Client: The target is anaphase-promoting complex subunit 10 from Demospongiae: MQQAEDSGAAPPLEIGSQAVWSLSSSKPGFGIAQLRDDSINTYWQSDGLQPHYVNIQFLMKTETISLYLDYKQDESYTPSKVAVRAGSTFNDLTQIAVVEFTEPEGWIDINVLDKHERPVKAFHFQVVILTNHQNGRDAHIRQVKVFEPKSPDKHEHPATLLPFTSTDYAQILR

The starting nanobody is: QVQLVESGGGLVQAGGSLRLSCAASGSGFSEYAMGWYRQAPGKQRELVAAIGAGGKAIYADSVKGRFTLSRDNAKNTVYLQMNSLKPEDTAVYYCNVLSHGSYWGQGTQVTVSS

Here is the predicted structure of the unmutated complex.
């Protein structure tokens, strides 16, 4: 029975509404509005040169970026490998996470943590689609959400679970 | 491809105001997110303000309430109105296309004297 997580803690706040969003490219009618409309039935579709990416700019710490992917519907448009980059500008982004997916269907959370397992604060986060299933050239992502850290630094929350210990996650960023 | 020209910088006393302009050439301006960055000597370039294609603007905490970013799609221009300037606002200010940022112009110098 697992109840420790949070009877006393609020769920993490989705903070993407506080960001400026932009895309590498989008088919008309399949852009930011669809990516952010809280519907898994709409999607962003790229229509330009690879790599395809989503830029998220704001001034808050971020712990998690979540993507909704659906291989059954999107087939070759479905990302198979994604990087998250962070930095101050487009030109100084560094890769902080890389995740691979096999035929995904649903929400996928990507932890945005530095080498010390702490949430990253950066002005610019970028989700980069490195490869698609079936070598597809254009991509779909149906939703993207961005979550602040669980109540760590700002509140001395007594019931907060300890952060997980450091692991080799920082090694996969390279 | 977009070309960007910044203007409006200068020397101003603390408490004063300046308005920076960034004129863009090329197609697609109304679809781009635009930003202003600044860089003081020896420091990293930092985001000051950004505005999305739909007109939503965000600001760094250090300038919120004092700076206002707006866009005029008919003129392909973004404006940064800077009020209540402080010496710590002294920097070179750069305009950038956030979605496709590889191009940095020469920037415009803002100097705020105490």
């Amino acid at each position: 029975m697992q109840q420790a997580e949070d009877s006393g803690a609020a769920p993490p706040l989705e903070i993407g509404s506080q960001a400026v969003w932009s895309l590498s490219s989008s088919k008309p009618g399949f852009g930011i509005a669809q990516l952010r409309d809280d519907s898994i039935n709409t999607y962003w579709q790229s229509d330009g040169l690879q790599p395809h990416y989503v830029n998220i700019q704001f001034l808050m710490k971020t712990e998690t970026i979540s993507l909704y992917l659906d291989y059954k519907q999107d087939e070759s448009y479905t990302p198979s490998k994604v990087a998250v980059r962070a930095g101050s500008t487009f030109n100084d982004l560094t890769q902080i996470a890389v995740v691979e997916f096999t035929e995904p269907e649903g929400w996928i959370d990507i932890n945005v943590l530095d080498k010390h397992e702490r949430p990253v604060k950066a002005f610019h986060f970028q989700v980069v689609i490195l490869t698609n299933h079936q070598n597809g050239r254009d991509a779909h992502i149906r939703q993207v959400k961005v979550f602040e850290p669980k109540s760590p630094d700002k509140h001395e929350h007594p019931a907060t679970l300890l952060p997980f210990t450091s692991t080799d996650y920082a090694q996969i960023l390279r | 491809q977009v070309q960007l020209v910044e203007s409006g910088g200068g020397l101003v006393q603390a408490g004063g105001s300046l308005r920076l302009s960034c004129a863009a050439s090329g197609s697609g301006f109304s679809e781009y997110a635009m930003g202003w960055y600044r860089q003081a000597p020896g420091k990293q370039r930092e985001l000051v303000a950004a505005i999305g294609a739909g007109g939503k603007a965000i600001y760094a905490d250090s300038v919120k309430g004092r700076f206002t970013l707006s866009r005029d799609n008919a003129k392909n221009t973004v404006y940064l109105q800077m009020n209540s300037l402080k010496p710590e606002d002294t920097a070179v200010y750069y305009c950038n296309v956030l979605s496709h940022g590889s191009y940095w112009g020469q920037g415009t110098q803002v100097t705020v004297s105490s």

Where does it sit?

Consultant: Against the target's strands around V20, Y53, Q57 and F123, and the loop at T89 to N91. Numbering is sequential along each chain, not an antibody scheme. The structures are computed, and every effect on binding is a judgment drawn from a modelled interface, not a measurement.

Client: What does the first trial, A53S+L98M+S99D, do?

Consultant: It is expected to reduce affinity sharply. Originally, CDR3's L98 rests on target Q57 and S99's backbone hydrogen-bonds to target Y53, while CDR2's A53 makes no steady contact. The variant cannot be placed reliably, so the start stands.

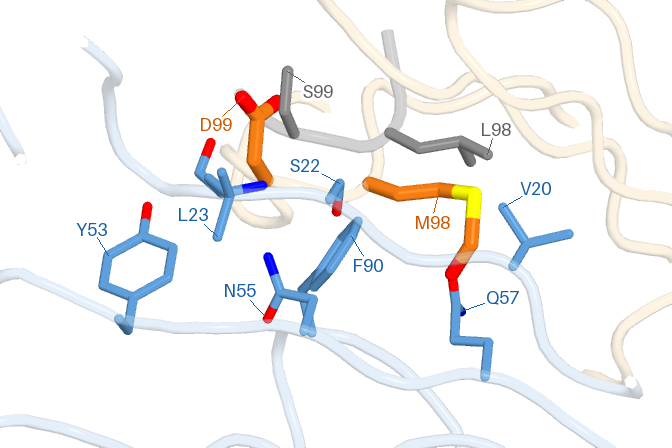
L98M and S99D near target Y53 and Q57, with old side chains gray, new ones orange and target residues blue. Here and below, any dashes link polar atoms that lie close in one sampled model; the text follows the consensus of the predictions, so the two can differ.

Client: And A33K+G52I+K56M+G101A?

Consultant: Expect much reduced affinity. Binder K56 bonds to target S17's backbone and touches Q18; the other three only graze the target. Larger side chains may crowd those spots, but no dependable pose shows this.

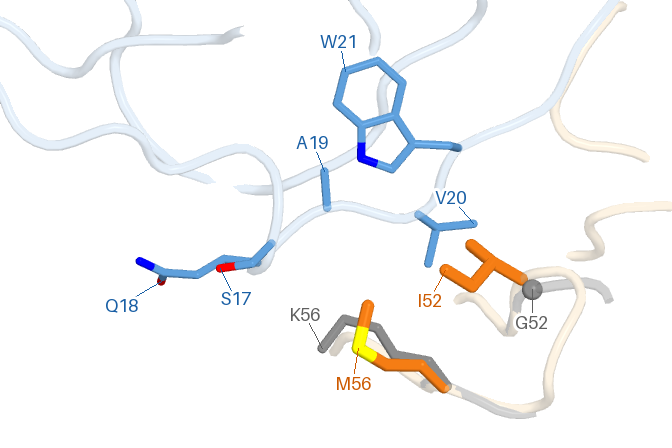
K56M and G52I overlaid on the earlier pose, near target S17, Q18 and V20.

Client: What about A33L+A50Y+I51L?

Consultant: This too is expected to reduce affinity greatly. Binder A50 sits against target V20, which A33 and I51 brush. Tyrosine may be too large there, though the variant's placement is uncertain.

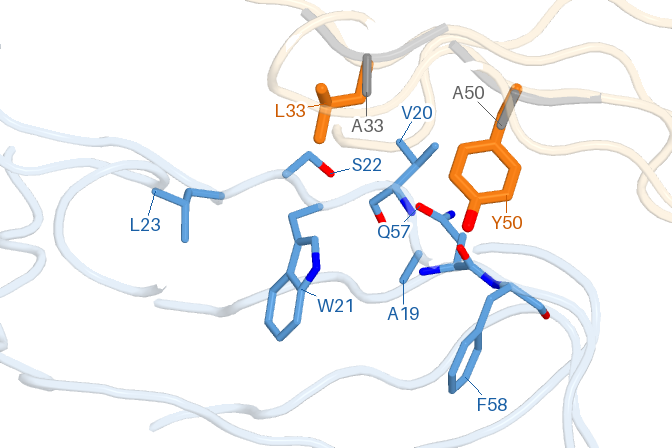
A33L and A50Y overlaid on the earlier pose, near target V20 and W21.

Client: How does A50I+K56P+L98S+H100F fare?

Consultant: It is expected to enhance affinity and becomes the best design so far. Binder I50 reaches target F123 as well as V20. F100 trades histidine's bond to target S24's backbone for packing against S24, L49, Q50 and Y53. P56 and S98 keep only glancing contacts. The pose shifts, and CDR1's E31 pairs backbones with target L23. Added nonpolar contact plausibly outweighs the losses, but no mutation is isolated.

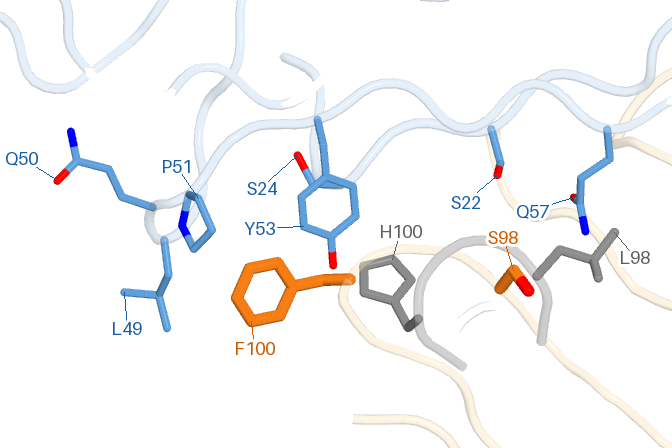
H100F and L98S near target S24, L49, Y53 and Q57.

Client: From there, F100Q+S102L?

Consultant: The pair is expected to reduce affinity. Binder Q100 keeps target S24 and bonds to Y53 through its backbone, but loses the ring's wider packing. L102 adds target N91 to F90, while binder G101 and W104 lose hydrogen bonds. Those losses probably dominate.

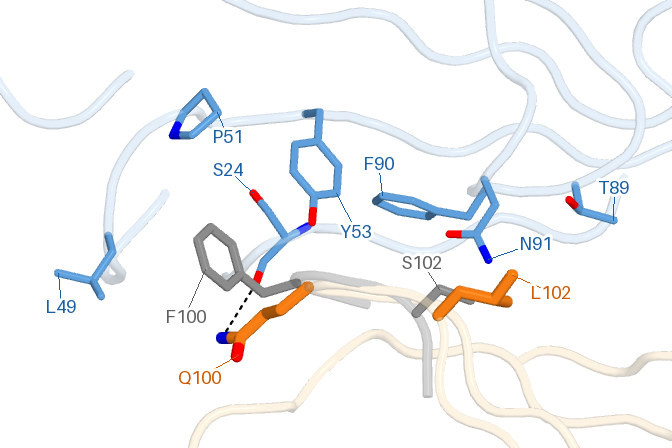
F100Q and S102L near target S24, Y53 and F90.

Client: What follows from E31G+S98E+S102F?

Consultant: Strongly reduced affinity is expected, with no settled pose. Binder E31 lies against target L23, G31 and I32, S98 skims S22 and Q57, and S102 meets F90. Glycine might loosen the backbone pairing, or glutamate might bury a charge.

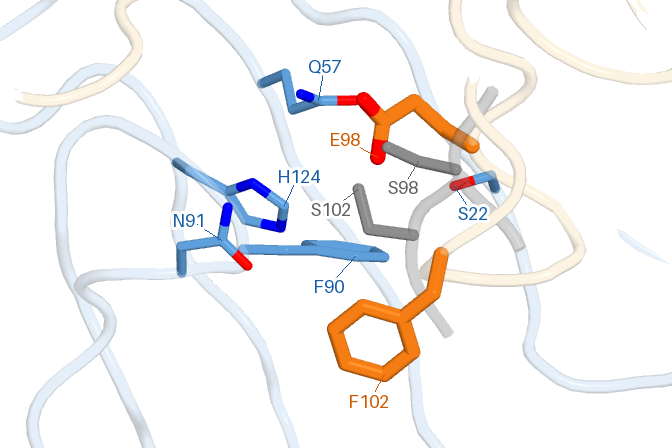
S98E and S102F near target S22, Q57 and F90.

Client: And I58W+F100W+G101Y?

Consultant: These are expected to reduce affinity substantially. Binder I58 covers target A19, V20 and L59, while F100 and G101's backbone engage target Y53. Three larger rings may not fit, though their contacts are unresolved.

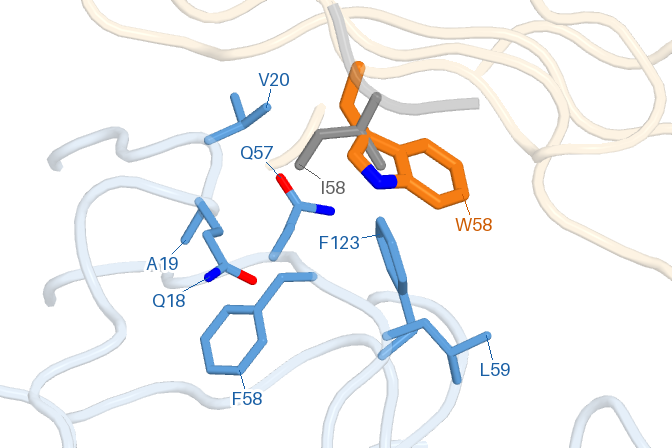
I58W near target A19, V20 and L59.

Client: How about Y59V+S98Q+G101W?

Consultant: Expect affinity to be heavily reduced. Binder Y59 and S98 hardly touch the target, whereas G101's backbone bonds to target Y53. Replacing flexible glycine could distort CDR3, but there is no trustworthy pose to check.

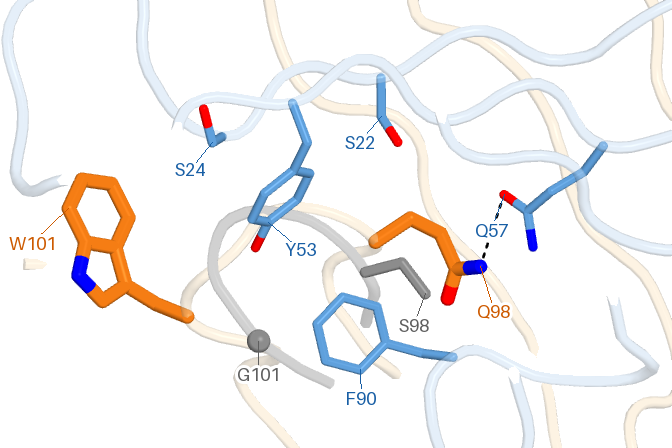
S98Q and G101W near target S22, Y53 and Q57.

Client: What does S98T+S102R do?

Consultant: It is expected to reduce affinity markedly. Branching arrives beside target S22 and Q57, and a long cation replaces the serine against target F90. With the variant's position unclear, the contacts don't explain the loss.

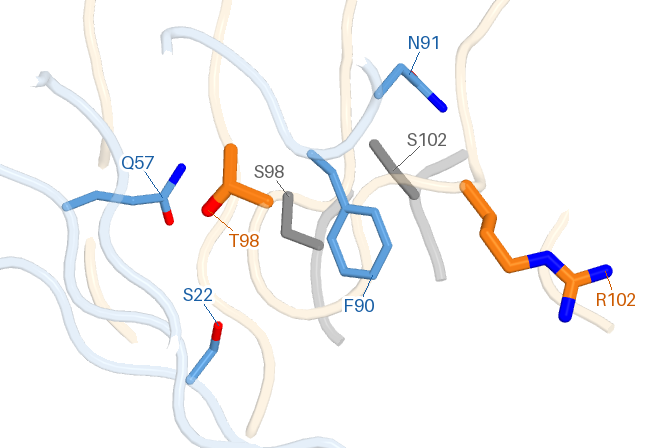
S98T and S102R overlaid on the earlier pose, near target Q57 and F90.

Client: And S99Q+S102L?

Consultant: A large reduction in affinity is expected, without a reliable pose. Binder S99 bonds to target L23's backbone and to Y53, and S102 touches target F90. Glutamine may be too long to reproduce serine's close bond to L23.

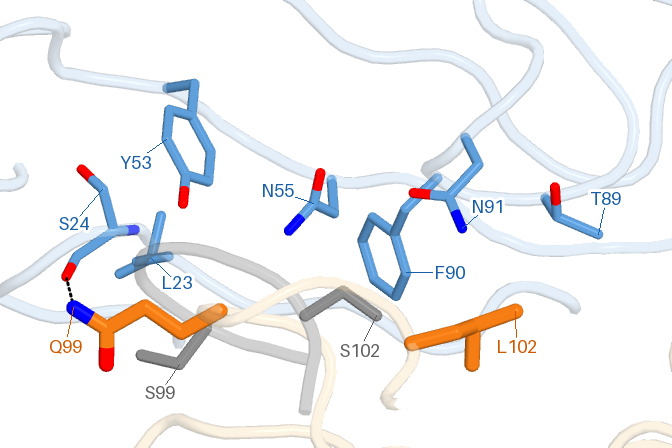
S99Q and S102L near target L23, Y53 and F90.

Client: What of S99L+F100I+S102T?

Consultant: That trial is expected to reduce affinity severely. It removes binder S99's hydroxyl near target L23 and the ring against target L49 and Y53, and adds branching beside F90. Either removal could matter; the new contacts are unknown.

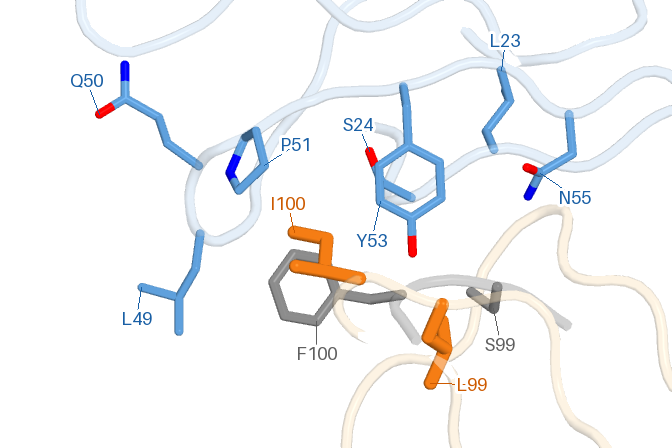
F100I and S99L near target L23, L49 and Y53.

Client: How does I50V+I58E+Y59T+G101Q compare?

Consultant: Far lower affinity is expected, and no clear pose emerges. Binder I50 and I58 cover the nonpolar patch around target V20, which may suit a charge poorly. Y59's faint touch on target L59 and G101's bond to target Y53 are also at stake.

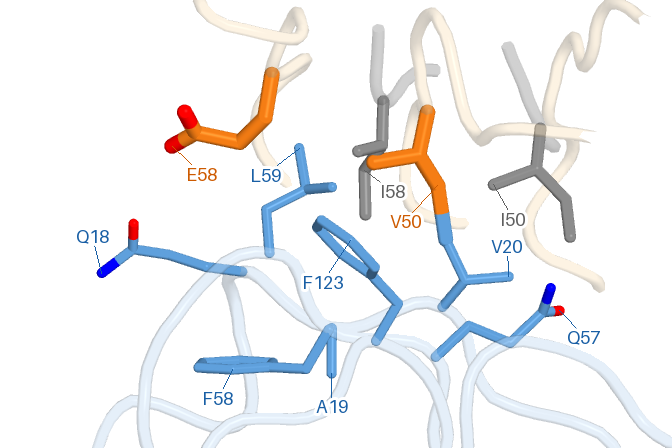
I58E and I50V near target V20, L59 and F123.

Client: And E31M+A33S+S99H?

Consultant: Together they are expected to reduce affinity steeply. Binder E31 and S99 both bond to target L23's backbone, while A33 makes little contact. Histidine may not fit serine's space, though the variant cannot be positioned confidently.

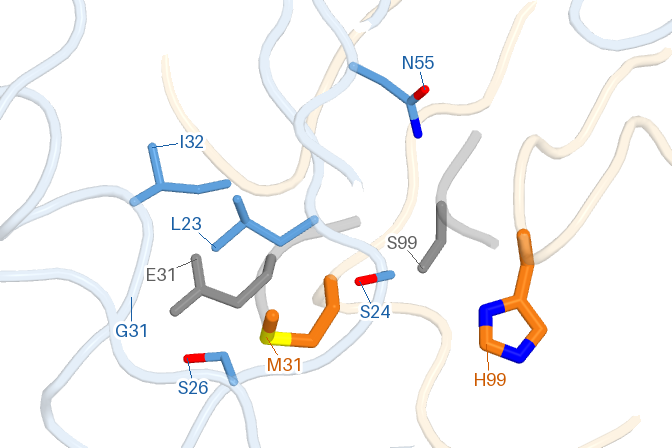
E31M and S99H near target L23, I32 and N55.

Client: What about E31Y+F100R+S102W?

Consultant: This is expected to enhance affinity greatly, making it the best design so far. Binder Y31 keeps the backbone pairing with target L23 and lies along S25 and S26 instead of G31 and I32. R100 retains most of phenylalanine's packing and adds bonds to target Y53 and the backbones of L49 and P51. Arginine suits such a loop, offering a long stem for packing and donors for exposed carbonyls. W102 spans target T89 as well as F90. The pose shifts, moving binder S99's backbone bond from target Y53 to N55. The gain belongs to the set.

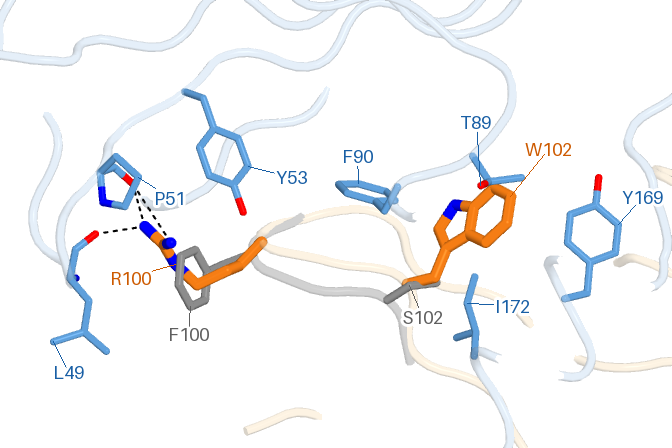
F100R and S102W near target L49, P51 and F90, with the old binder overlaid on the new pose.

Client: Building on that, S98L+R100I?

Consultant: Expect sharply reduced affinity. Binder L98 exchanges serine's contacts with target S22 and F90 for N55, Q57 and H124. I100 keeps only target S24, and S99 loses its bond to target L23. Losing arginine's bonds and packing is the likely cost.

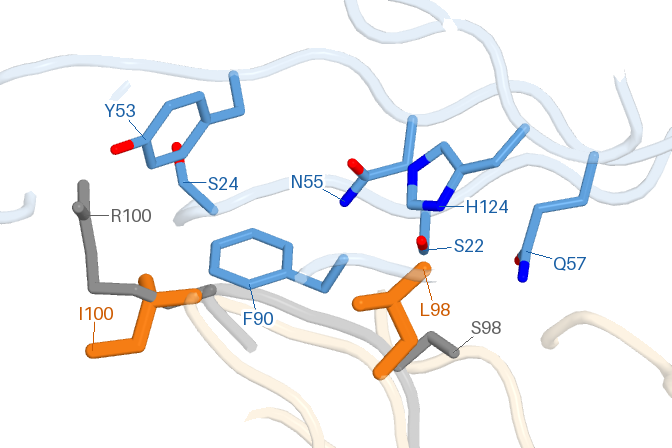
R100I and S98L near target S24, N55 and Q57.

Client: And S98L+S99Q+W102S?

Consultant: It is expected to reduce affinity by a wide margin. Binder L98 meets target N55, F90 and H124 but drops the bond to S22. Q99 loses serine's bonds to target L23 and N55, and S102 keeps F90 without T89. The losses at 99 and 102 may explain it.

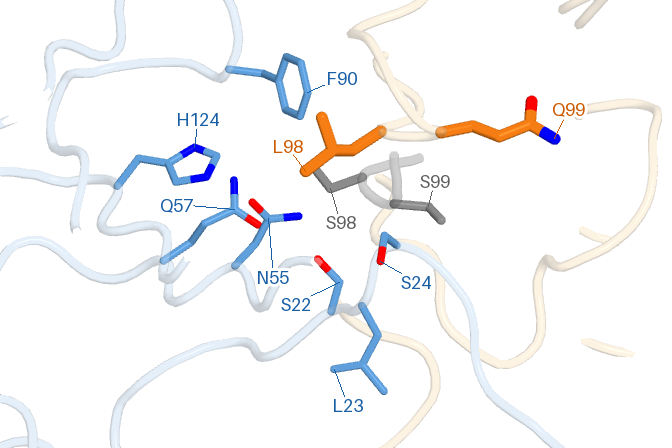
S98L and S99Q near target L23, N55 and H124.

Client: How about A33I+I58W+R100S+G101A?

Consultant: Greatly reduced affinity is expected, with no dependable placement. Serine probably cannot match binder R100's reach to target L49 and P51. Bulk also grows at I58, against target V20 and F58, and at the lightly touching A33 and G101.

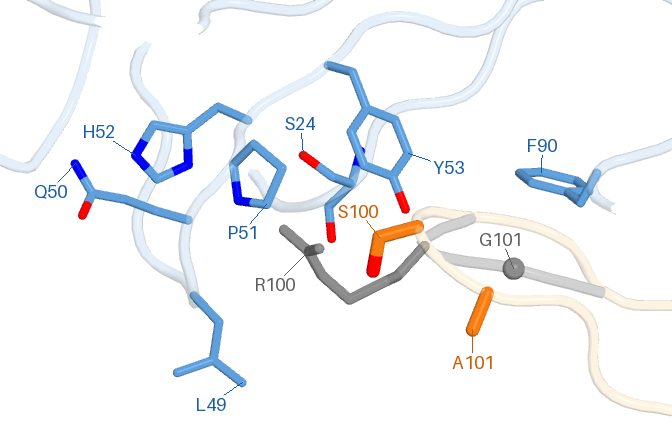
R100S and G101A overlaid on the earlier pose, near target L49, P51 and Y53.

Client: What does Y31F+S98L do?

Consultant: It is expected to enhance affinity, and both mutations are kept. Binder F31 holds tyrosine's contacts, suggesting the hydroxyl is dispensable. L98 retains the backbone bond to target S22 and trades F90 for N55, Q57 and H124. Binder I50 and R45 gain packing, although S99 loses its bond to target L23 and W102 leaves T89. Leucine may fill space better here; the earlier S98L trials also replaced R100, or S99 and W102.

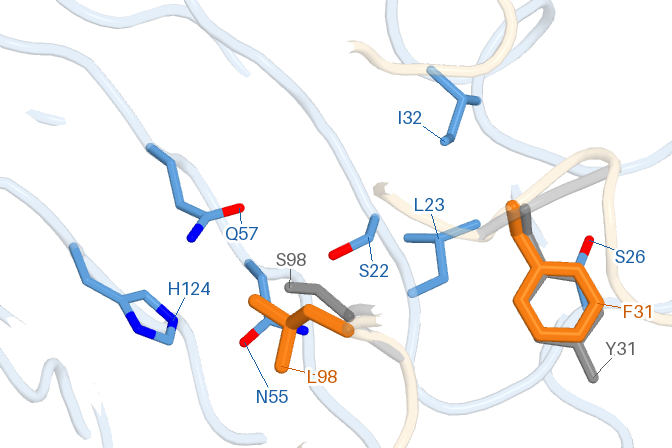
Y31F and S98L near target L23, N55, Q57 and H124.

Client: Which design is best overall?

Consultant: The one carrying E31F+A50I+K56P+H100R+S102W, with position 98 back at its original leucine. Its interface is confidently modelled, and its predicted affinity is far above the start's. Its sequence is: QVQLVESGGGLVQAGGSLRLSCAASGSGFSFYAMGWYRQAPGKQRELVAIIGAGGPAIYADSVKGRFTLSRDNAKNTVYLQMNSLKPEDTAVYYCNVLSRGWYWGQGTQVTVSS

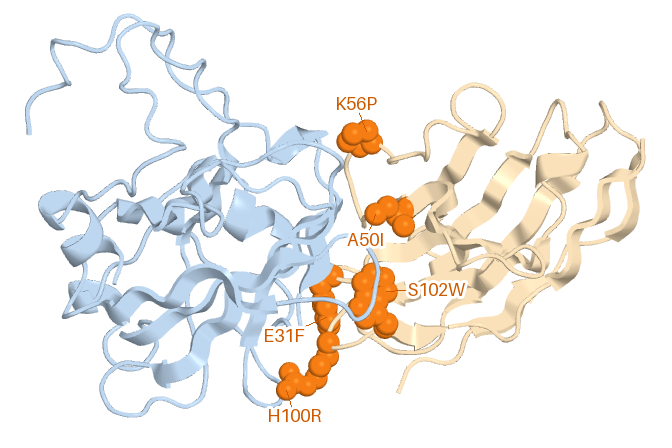
The whole final complex, target pale blue and binder pale orange, with side chains that differ from the start as orange spheres.

Client: So what does this target want from a binder?

Consultant: The predictions favor an aromatic residue at binder position 31, pairing backbones with target L23, and isoleucines at 50 and 58 over the nonpolar patch around target V20. In CDR3 they favor leucine at 98 against target N55, Q57 and H124, a small serine at 99 bonding through its backbone to N55, and arginine at 100 for the backbone of target L49 to P51. Tryptophan at 102 joins framework R45 and W104 around target F90, while framework L47 covers target F123.

They disfavor replacing binder S99, shortening R100, putting tryptophan or glutamate at 58, and enlarging A33 or G101. These mutations all came in combinations, so each preference is an inference.